# A nanobody interface on a deazaflavin-dependent oxidoreductase

The starting design is a 118-residue nanobody that rests all three CDRs on a nitroreductase family deazaflavin-dependent oxidoreductase from Microbacteriaceae. Nothing has been assayed: all structures and effects on binding are a model's predictions.

Target sequence: MPPIERMLADVTGGRMQISSVFVPSLILTTRGAKSGLARDTVLMYTADGYGRAIVAGTNWAAPSHPAWTYNLLAHPEAEITVRGRRYVVRASVIDGDARDRVWRHLESQWPEYRAYERDSGRTARLFLLTLVRKLHG

Starting design: QVQLVESGGGLVQAGGSLRLSCAASGSIKYINAYGWYRQAPGKERELVAAIILEFGITYYADSVKGRFTISRDNAKNTVYLQMNSLKPEDTAVYYCAADDVYTGKLYWGQGTQVTVSS

Predicted structure:
Amino acid sequence: MPPIERMLADVTGGRMQISSVFVPSLILTTRGAKSGLARDTVLMYTADGYGRAIVAGTNWAAPSHPAWTYNLLAHPEAEITVRGRRYVVRASVIDGDARDRVWRHLESQWPEYRAYERDSGRTARLFLLTLVRKLHG
Amino acid sequence: QVQLVESGGGLVQAGGSLRLSCAASGSIKYINAYGWYRQAPGKERELVAAIILEFGITYYADSVKGRFTISRDNAKNTVYLQMNSLKPEDTAVYYCAADDVYTGKLYWGQGTQVTVSS
Repeated sequence: MPPIERMLADVTGGRMQISSVFVPSLILTTRGAKSGLARDTVLMYTADGYGRAIVAGTNWAAPSHPAWTYNLLAHPEAEITVRGRRYVVRASVIDGDARDRVWRHLESQWPEYRAYERDSGRTARLFLLTLVRKLHG
Repeated sequence: QVQLVESGGGLVQAGGSLRLSCAASGSIKYINAYGWYRQAPGKERELVAAIILEFGITYYADSVKGRFTISRDNAKNTVYLQMNSLKPEDTAVYYCAADDVYTGKLYWGQGTQVTVSS
């Protein structure tokens, strides 16, 4: 199974940056924790350097966690979509000492992350997305 | 499909200001960024300013930094370019663009002419 980092680079490769800043993004489709219905969210992601993707539940520094984070906690198998190509991924929570290290990494790439926890009054939830399989359409 | 409609162009004296608008409609759920590009006659289209929606991160070309401001009204799905201290070299057709994560395509408006007289 190819690393998710390489897979995402292949799908977004050749697209010109809209600015001088590369913004790797995906559509995350989760199963609603209560409803069971599909829920889509556009998210930035960060490669973990080992072929996986990290997504953060910053929710614009709002006081509540984004719904997709509750959905992943209830139903950790999810889909990602990039350029019409769909993949099944499995989410795992990044917590404890690993969370602190990963959060510092995110802050080094995107300084805007420093303000989000302060302004929201909560600790953002972090998930690692691991590729399970490609969905053929 | 994404439709983008620009407005606000026109003729203005050097040192003046204009505000461009770009109204977005259609399948805009998966847009992660908007940008303003410009193309002067005989030149390549160039990126002027961009706004990335998740964090509100903005980008400006060096030639417009400090004079132009990109902003967005989430409720109206409208992106703005405030252009201050305009110079004759800012004369161009200005295009709104949207970056669609689902298709991987940039969608373009029809453009609006900005002419800065000396």

Numbering runs sequentially along each chain and follows no antibody scheme. CDR1 and CDR3 lie against the target strands around S25, I27 and V42, while CDR2 reaches target M44 and the aromatic group of W110, Y113 and Y116. All mutations are in the binder, and each variant is built on the current lead, the best design so far.

## CDR1 and CDR3 along the target strands

Y30H replaces a tyrosine that lies against target I27, D40 and V42 and hydrogen-bonds to D40. Modeling suggests that this loosens binding relative to the starting design. No reliable pose emerges; the shorter histidine may be unable to cover the nonpolar surface and still reach the aspartate.

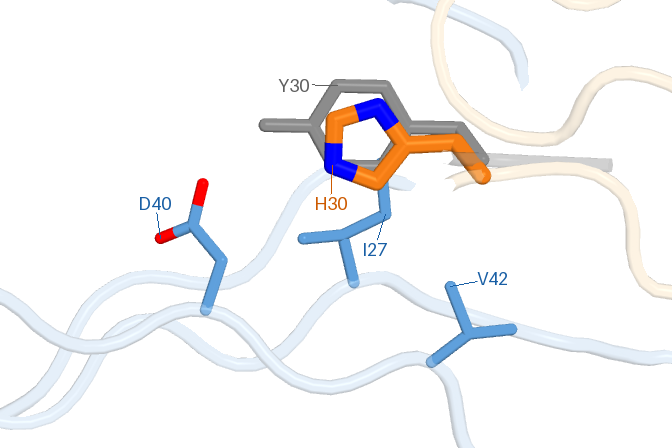
Y30H near target I27, D40 and V42, with the old side chain gray, the new one orange and target residues blue. In every panel, a dashed line is a polar contact in that particular model; a bond that most other predictions lack is treated as absent in the text.

Y34F and D99E together alter residues that only graze target I18. Should they be adopted, the target is expected to be held more weakly. The complex cannot be placed with confidence, and the lost hydroxyl cannot be separated from the longer acid as a cause.

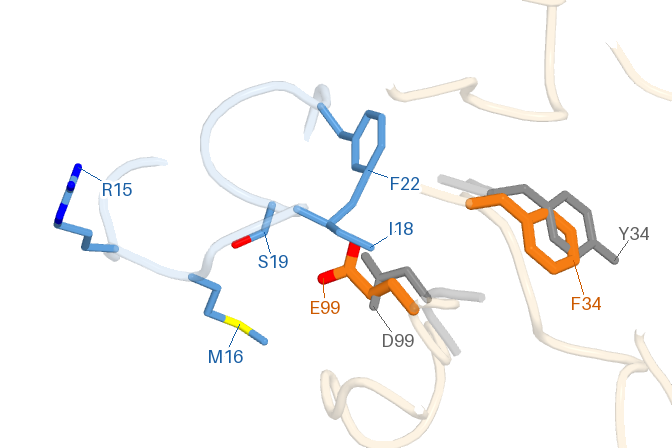
Y34F and D99E near target M16, I18 and F22.

V101D changes a valine that sits on target S25, L26 and I27 and shares a backbone hydrogen bond with R83. When it is introduced, predicted binding is weakened. The pose is uncertain, but burying a charge against this largely nonpolar patch is probably costly.

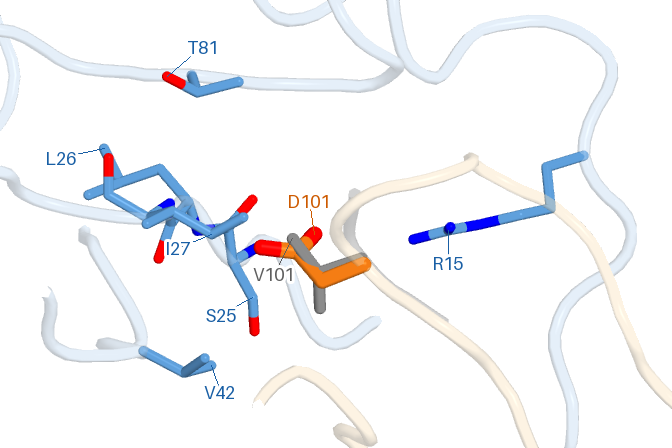
V101D, laid onto the earlier design's pose, near target S25, L26 and I27.

G104S adds a side chain where glycine brushes target R83. Per the model, it probably enhances recognition, and this variant becomes the current lead. Serine only skims target R15, R83 and G84, but the binder shifts: I52 meets target W110, V101 meets target V42, and E54 hydrogen-bonds to target T58. CDR3 gives up its backbone bonds to target R83 and G84. The benefit may come from this reseating.

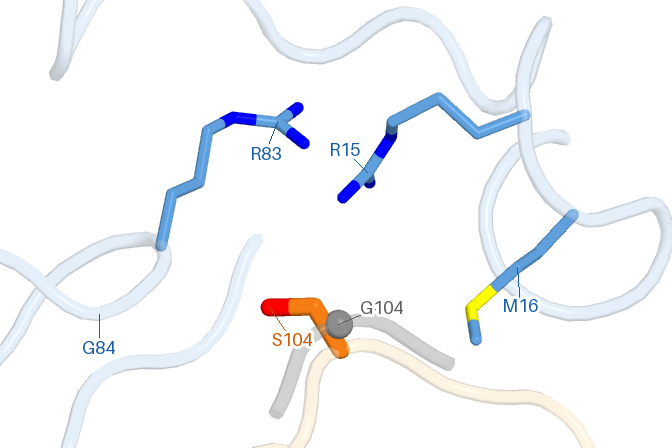
G104S near target R15, R83 and G84.

## The rim near target I18

Y59N replaces a CDR2 tyrosine with no lasting target contact. The calculation suggests looser binding than in the current lead. There is no dependable pose, and the contacts do not explain the loss.

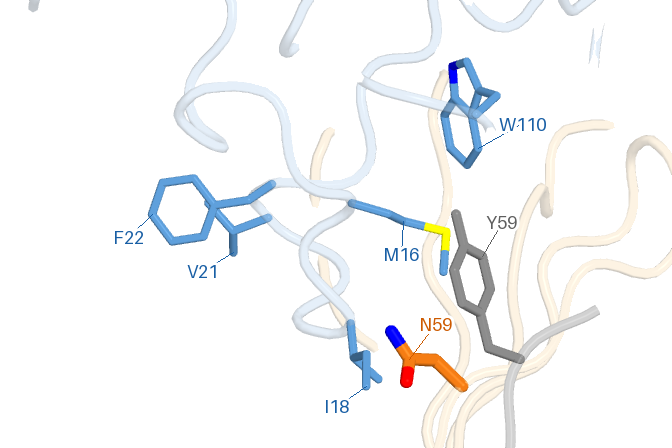
Y59N near target I18, F22 and W110.

D99F puts a ring in place of an aspartate resting on target M16. With this mutation, the predicted hold on the target is weaker. The binder's placement is unresolved, so a poor fit for the rigid ring is only a guess.

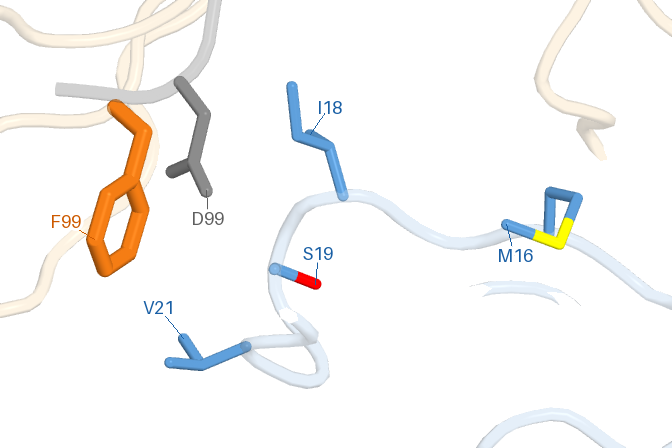
D99F near target M16, I18 and S19.

Y59G removes the tyrosine side chain, which has no steady partner on the target. When it enters the current lead, computed binding is weakened. Again no trustworthy pose results. Taken with Y59N, this hints that the ring supports the binder's own structure.

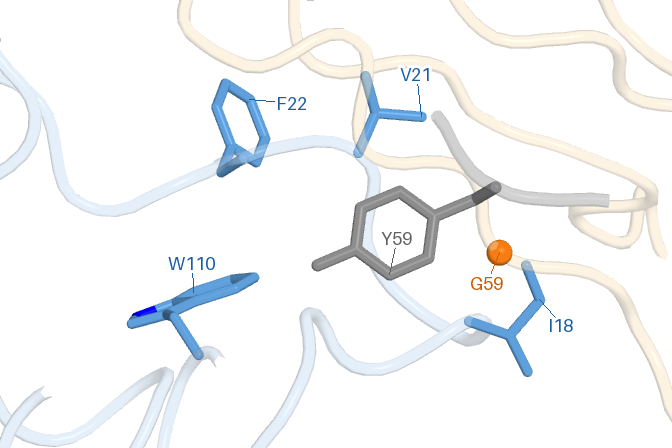
Y59G near target I18, F22 and W110.

## CDR2 and the target's aromatic residues

F55N and I57M come together. Binder F55 lies against target M44, T58, Y113 and Y116, and binder I57 against target W110 and E112. Per the model, the pair probably enhances recognition greatly, and both are carried forward. M57 now contacts target M44, W110, Y113 and Y116, while N55 makes a backbone-to-backbone hydrogen bond with target W60, which binder I51 also meets. Flexible methionine seems to take over the phenylalanine's packing role, freeing the loop to pair with the target backbone.

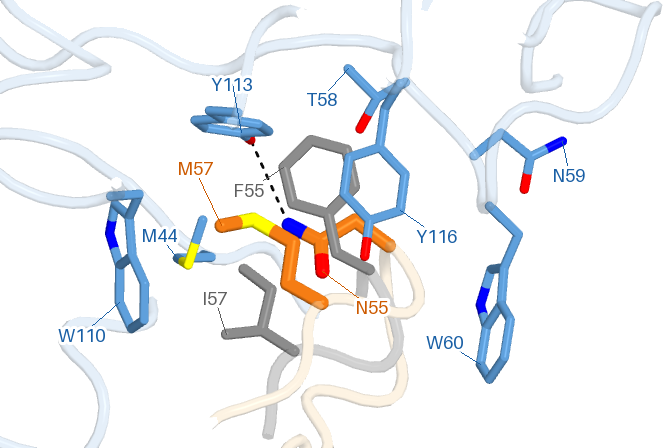
F55N and I57M near target M44, W60, W110, Y113 and Y116.

I52F enlarges a residue nestled among target V23, M44 and W110. The modeled complex suggests that it loosens binding. The ring keeps target M44 but otherwise turns to S19 and V21, and binder I51 loses target W60. Isoleucine probably fits this space better.

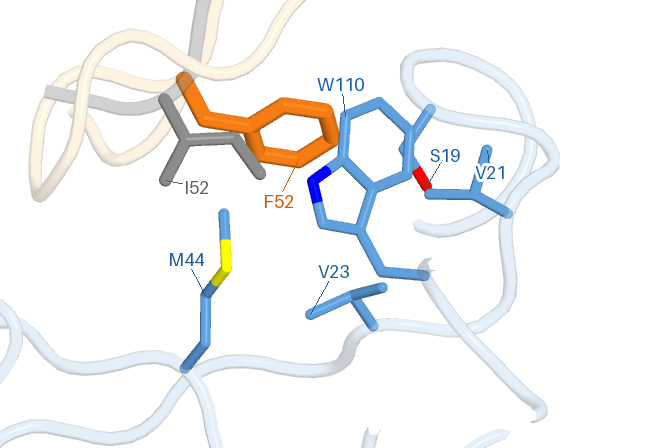
I52F near target S19, V21, V23, M44 and W110.

A50L, G56L and D99W add bulk together. Beforehand, A50 grazes target I18, the G56 backbone hydrogen-bonds to target Y116, and D99 grazes target V23. Should all three be adopted, a weaker hold is predicted. In a shifted pose, L50 reaches target W110 and W99 reaches target F22, but the bond to Y116 disappears, as does binder I51's contact with target W60. The added nonpolar contact apparently fails to repay the disturbance to CDR2, though no single mutation can be blamed.

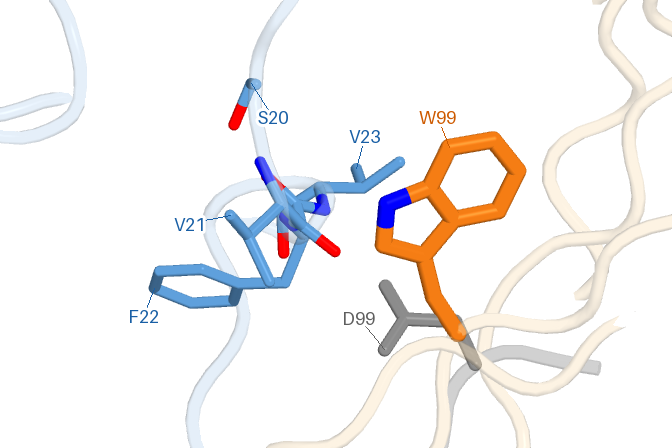
D99W near target S20, V21, F22 and V23.

A50Y alone replaces the alanine that lightly touches target I18. When it is introduced, predicted binding is improved, and it joins the current lead. The tyrosine just reaches target V23 and W110, and binder E54 gains a backbone hydrogen bond to target W60. With so little direct contact, the ring may help mainly by settling CDR2.

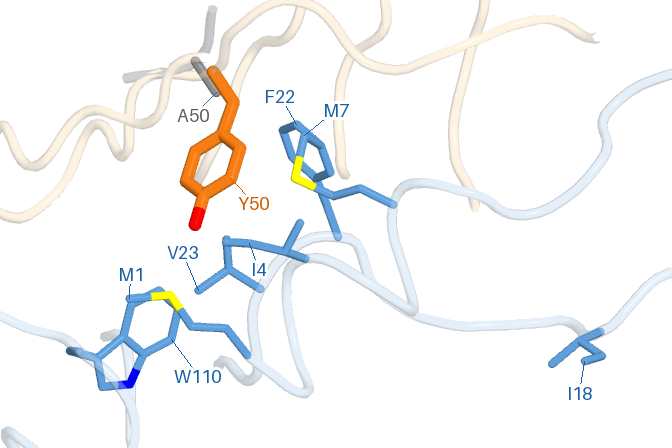
A50Y near target I18, V23 and W110.

G56Q, T58M and Y59F all fall in CDR2. Binder G56 bonds through its backbone to target Y116, binder T58 brushes that same tyrosine, and Y59 has no stable contact. Per the model, the set probably impairs recognition. Q56 meets target W60 and F59 meets target W110, while M58 finds no partner. As in the G56L variant, the bond to Y116 is lost, suggesting that the loop depends on glycine's backbone freedom, although neither variant isolates it.

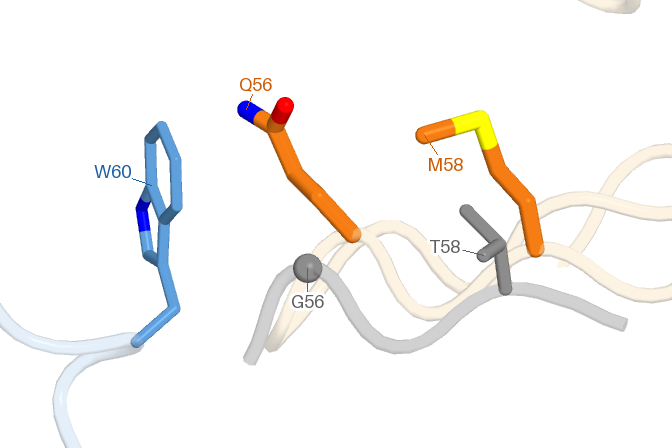
Binder mutations G56Q and T58M near target W60.

## The surface around target V42 and M44

N32I, Y59H and D99L are combined. N32 hydrogen-bonds to target S25 and touches V42, Y59 makes no steady contact, and D99 rests on target F22 while bonding to the V23 backbone. The modeled complex suggests essentially unchanged binding, so the current lead stays. I32 lies against target S25, V42 and L43, whereas H59 and L99 have no lasting partners. New packing, including binder Y37 on target I18, may offset the lost hydrogen bonds.

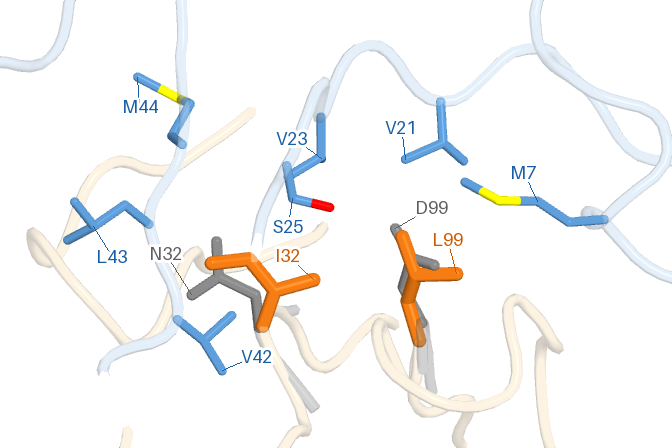
N32I and D99L near target V23, S25, V42 and L43.

Y50A and E54Q remove the ring skimming target V23 and W110 and neutralize a glutamate that lies on target V42 and L43. That glutamate also hydrogen-bonds to the target's M44 backbone and, through its own backbone, to W60. Should both be adopted, the target is expected to be held far more weakly. The pose moves, A50 touches target I18, and Q54 keeps target L43 and W60 but loses V42 and M44. Undoing A50Y probably accounts for part of the drop, and an amide may be a poorer acceptor for the backbone NH than a carboxylate.

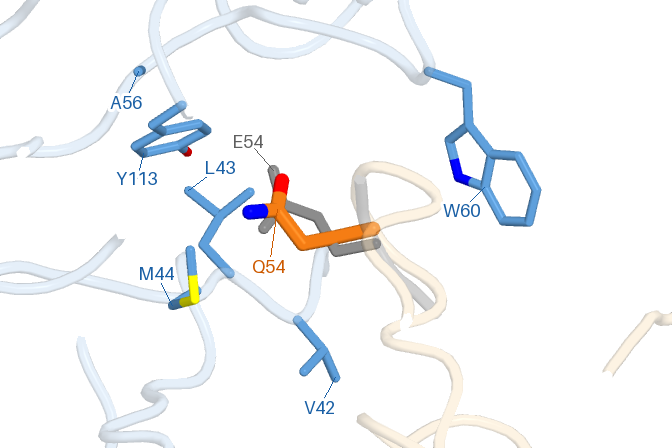
E54Q near target V42, L43, M44 and W60.

## The CDR2 turn beside target W60

N55F restores the original phenylalanine where asparagine now lightly touches target M44, T58, W60, Y113 and Y116. When it is introduced, computed binding is greatly weakened. The ring presses against all those residues, yet the binder shifts, breaking the backbone bonds from L53 to target W60 and from G56 to target Y116. Asparagine therefore matters in its own right, plausibly because it preserves the turn and leaves room for binder M57.

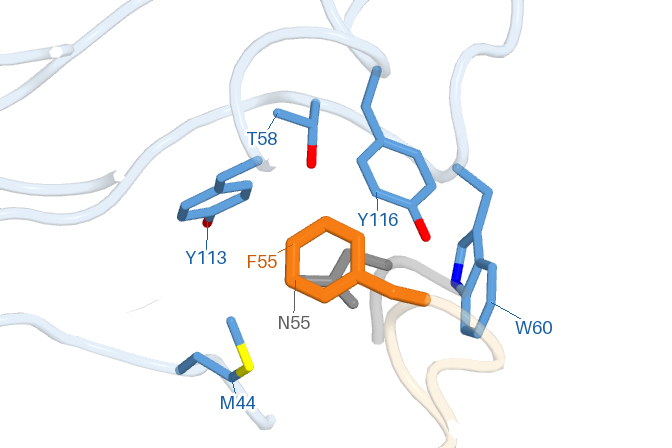
N55F near target M44, T58, W60, Y113 and Y116.

E54F replaces the glutamate that covers target V42 and L43 and bonds to M44 and W60. Per the model, it probably impairs recognition severely. Phenylalanine contacts target V42 and W60, but its ring cannot accept the M44 backbone bond, and the shifted loop loses the backbone bonds of binder L53 and G56. Together with the E54Q variant, this points to the glutamate as an anchor.

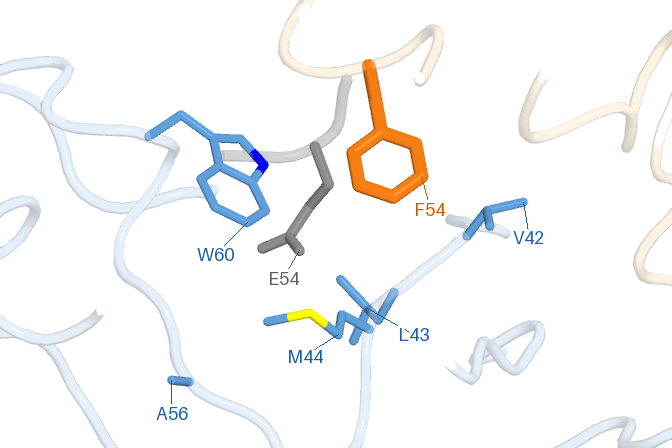
E54F near target V42, L43, M44 and W60.

## Contacts at target V23, I27 and W60

A33V, Y34T and Y102L span CDR1 and CDR3. A33 grazes target V23, Y34 has no persistent contact, and Y102 leans on target I27. The modeled complex suggests tighter binding, and all three pass into the current lead. V33 sits firmly on target V23, L102 keeps target I27, T34 stays unengaged, and binder I52 gains target M44. Better filling by valine is a plausible reason, but the mutations are not tested separately.

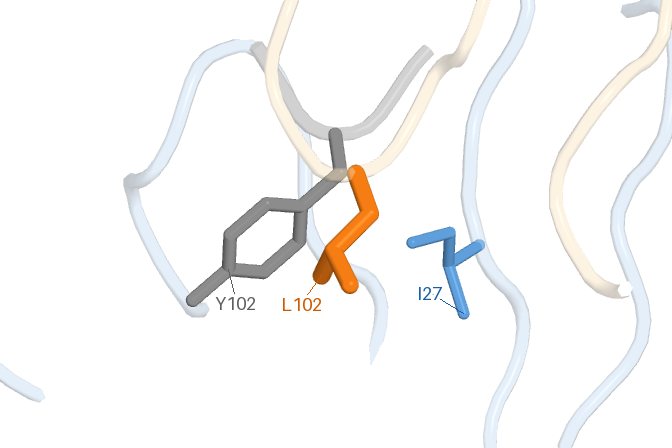
Y102L near target I27.

N55S shortens the asparagine whose backbone, in the current lead, pairs with that of target W60. Should it be adopted, the predicted hold is far weaker. Serine only brushes target M44, W60 and Y116, and the backbone bond is gone. Being small and polar seems insufficient here; asparagine may favor a backbone shape that neither serine nor phenylalanine readily adopts.

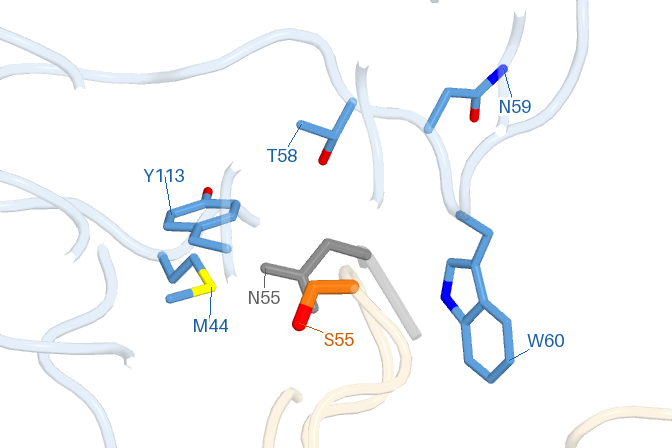
N55S near target M44, T58, N59 and W60.

## The interface as a whole

The best design carries A33V, Y34T, A50Y, F55N, I57M, Y102L and G104S. Its interface is modeled with confidence, and its predicted binding is far better than the starting design's.

Final design: QVQLVESGGGLVQAGGSLRLSCAASGSIKYINVTGWYRQAPGKERELVAYIILENGMTYYADSVKGRFTISRDNAKNTVYLQMNSLKPEDTAVYYCAADDVLTSKLYWGQGTQVTVSS

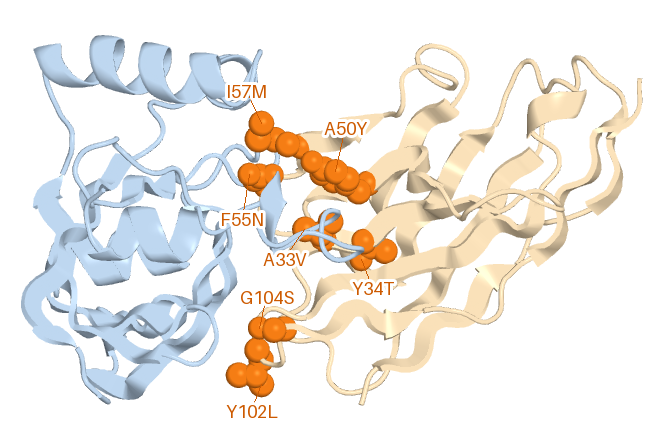
The whole final complex, with the target pale blue, the binder pale orange and side chains that differ from the start as orange spheres.

The predictions favor a binder whose CDR2 hydrogen-bonds through its backbone to target W60 and Y116. That means glutamate at binder position 54 to engage the target's M44 backbone, asparagine at 55, and probably glycine at 56. Around this turn, they favor isoleucine at 52, tyrosine at 50, and a flexible nonpolar side chain such as methionine at 57 against target W110, Y113 and Y116.

Along the target strands, binder Y30 supplies both packing and a hydrogen bond to target D40, while aliphatic residues at 33, 101 and 102 cover target V23 and I27. The predictions argue against a negative charge at binder position 101, asparagine or glycine at 59, serine at 55, and phenylalanine at 52, 54, 55 or 99. Above all, they disfavor extra side-chain contact that comes at the expense of CDR2's backbone hydrogen bonds.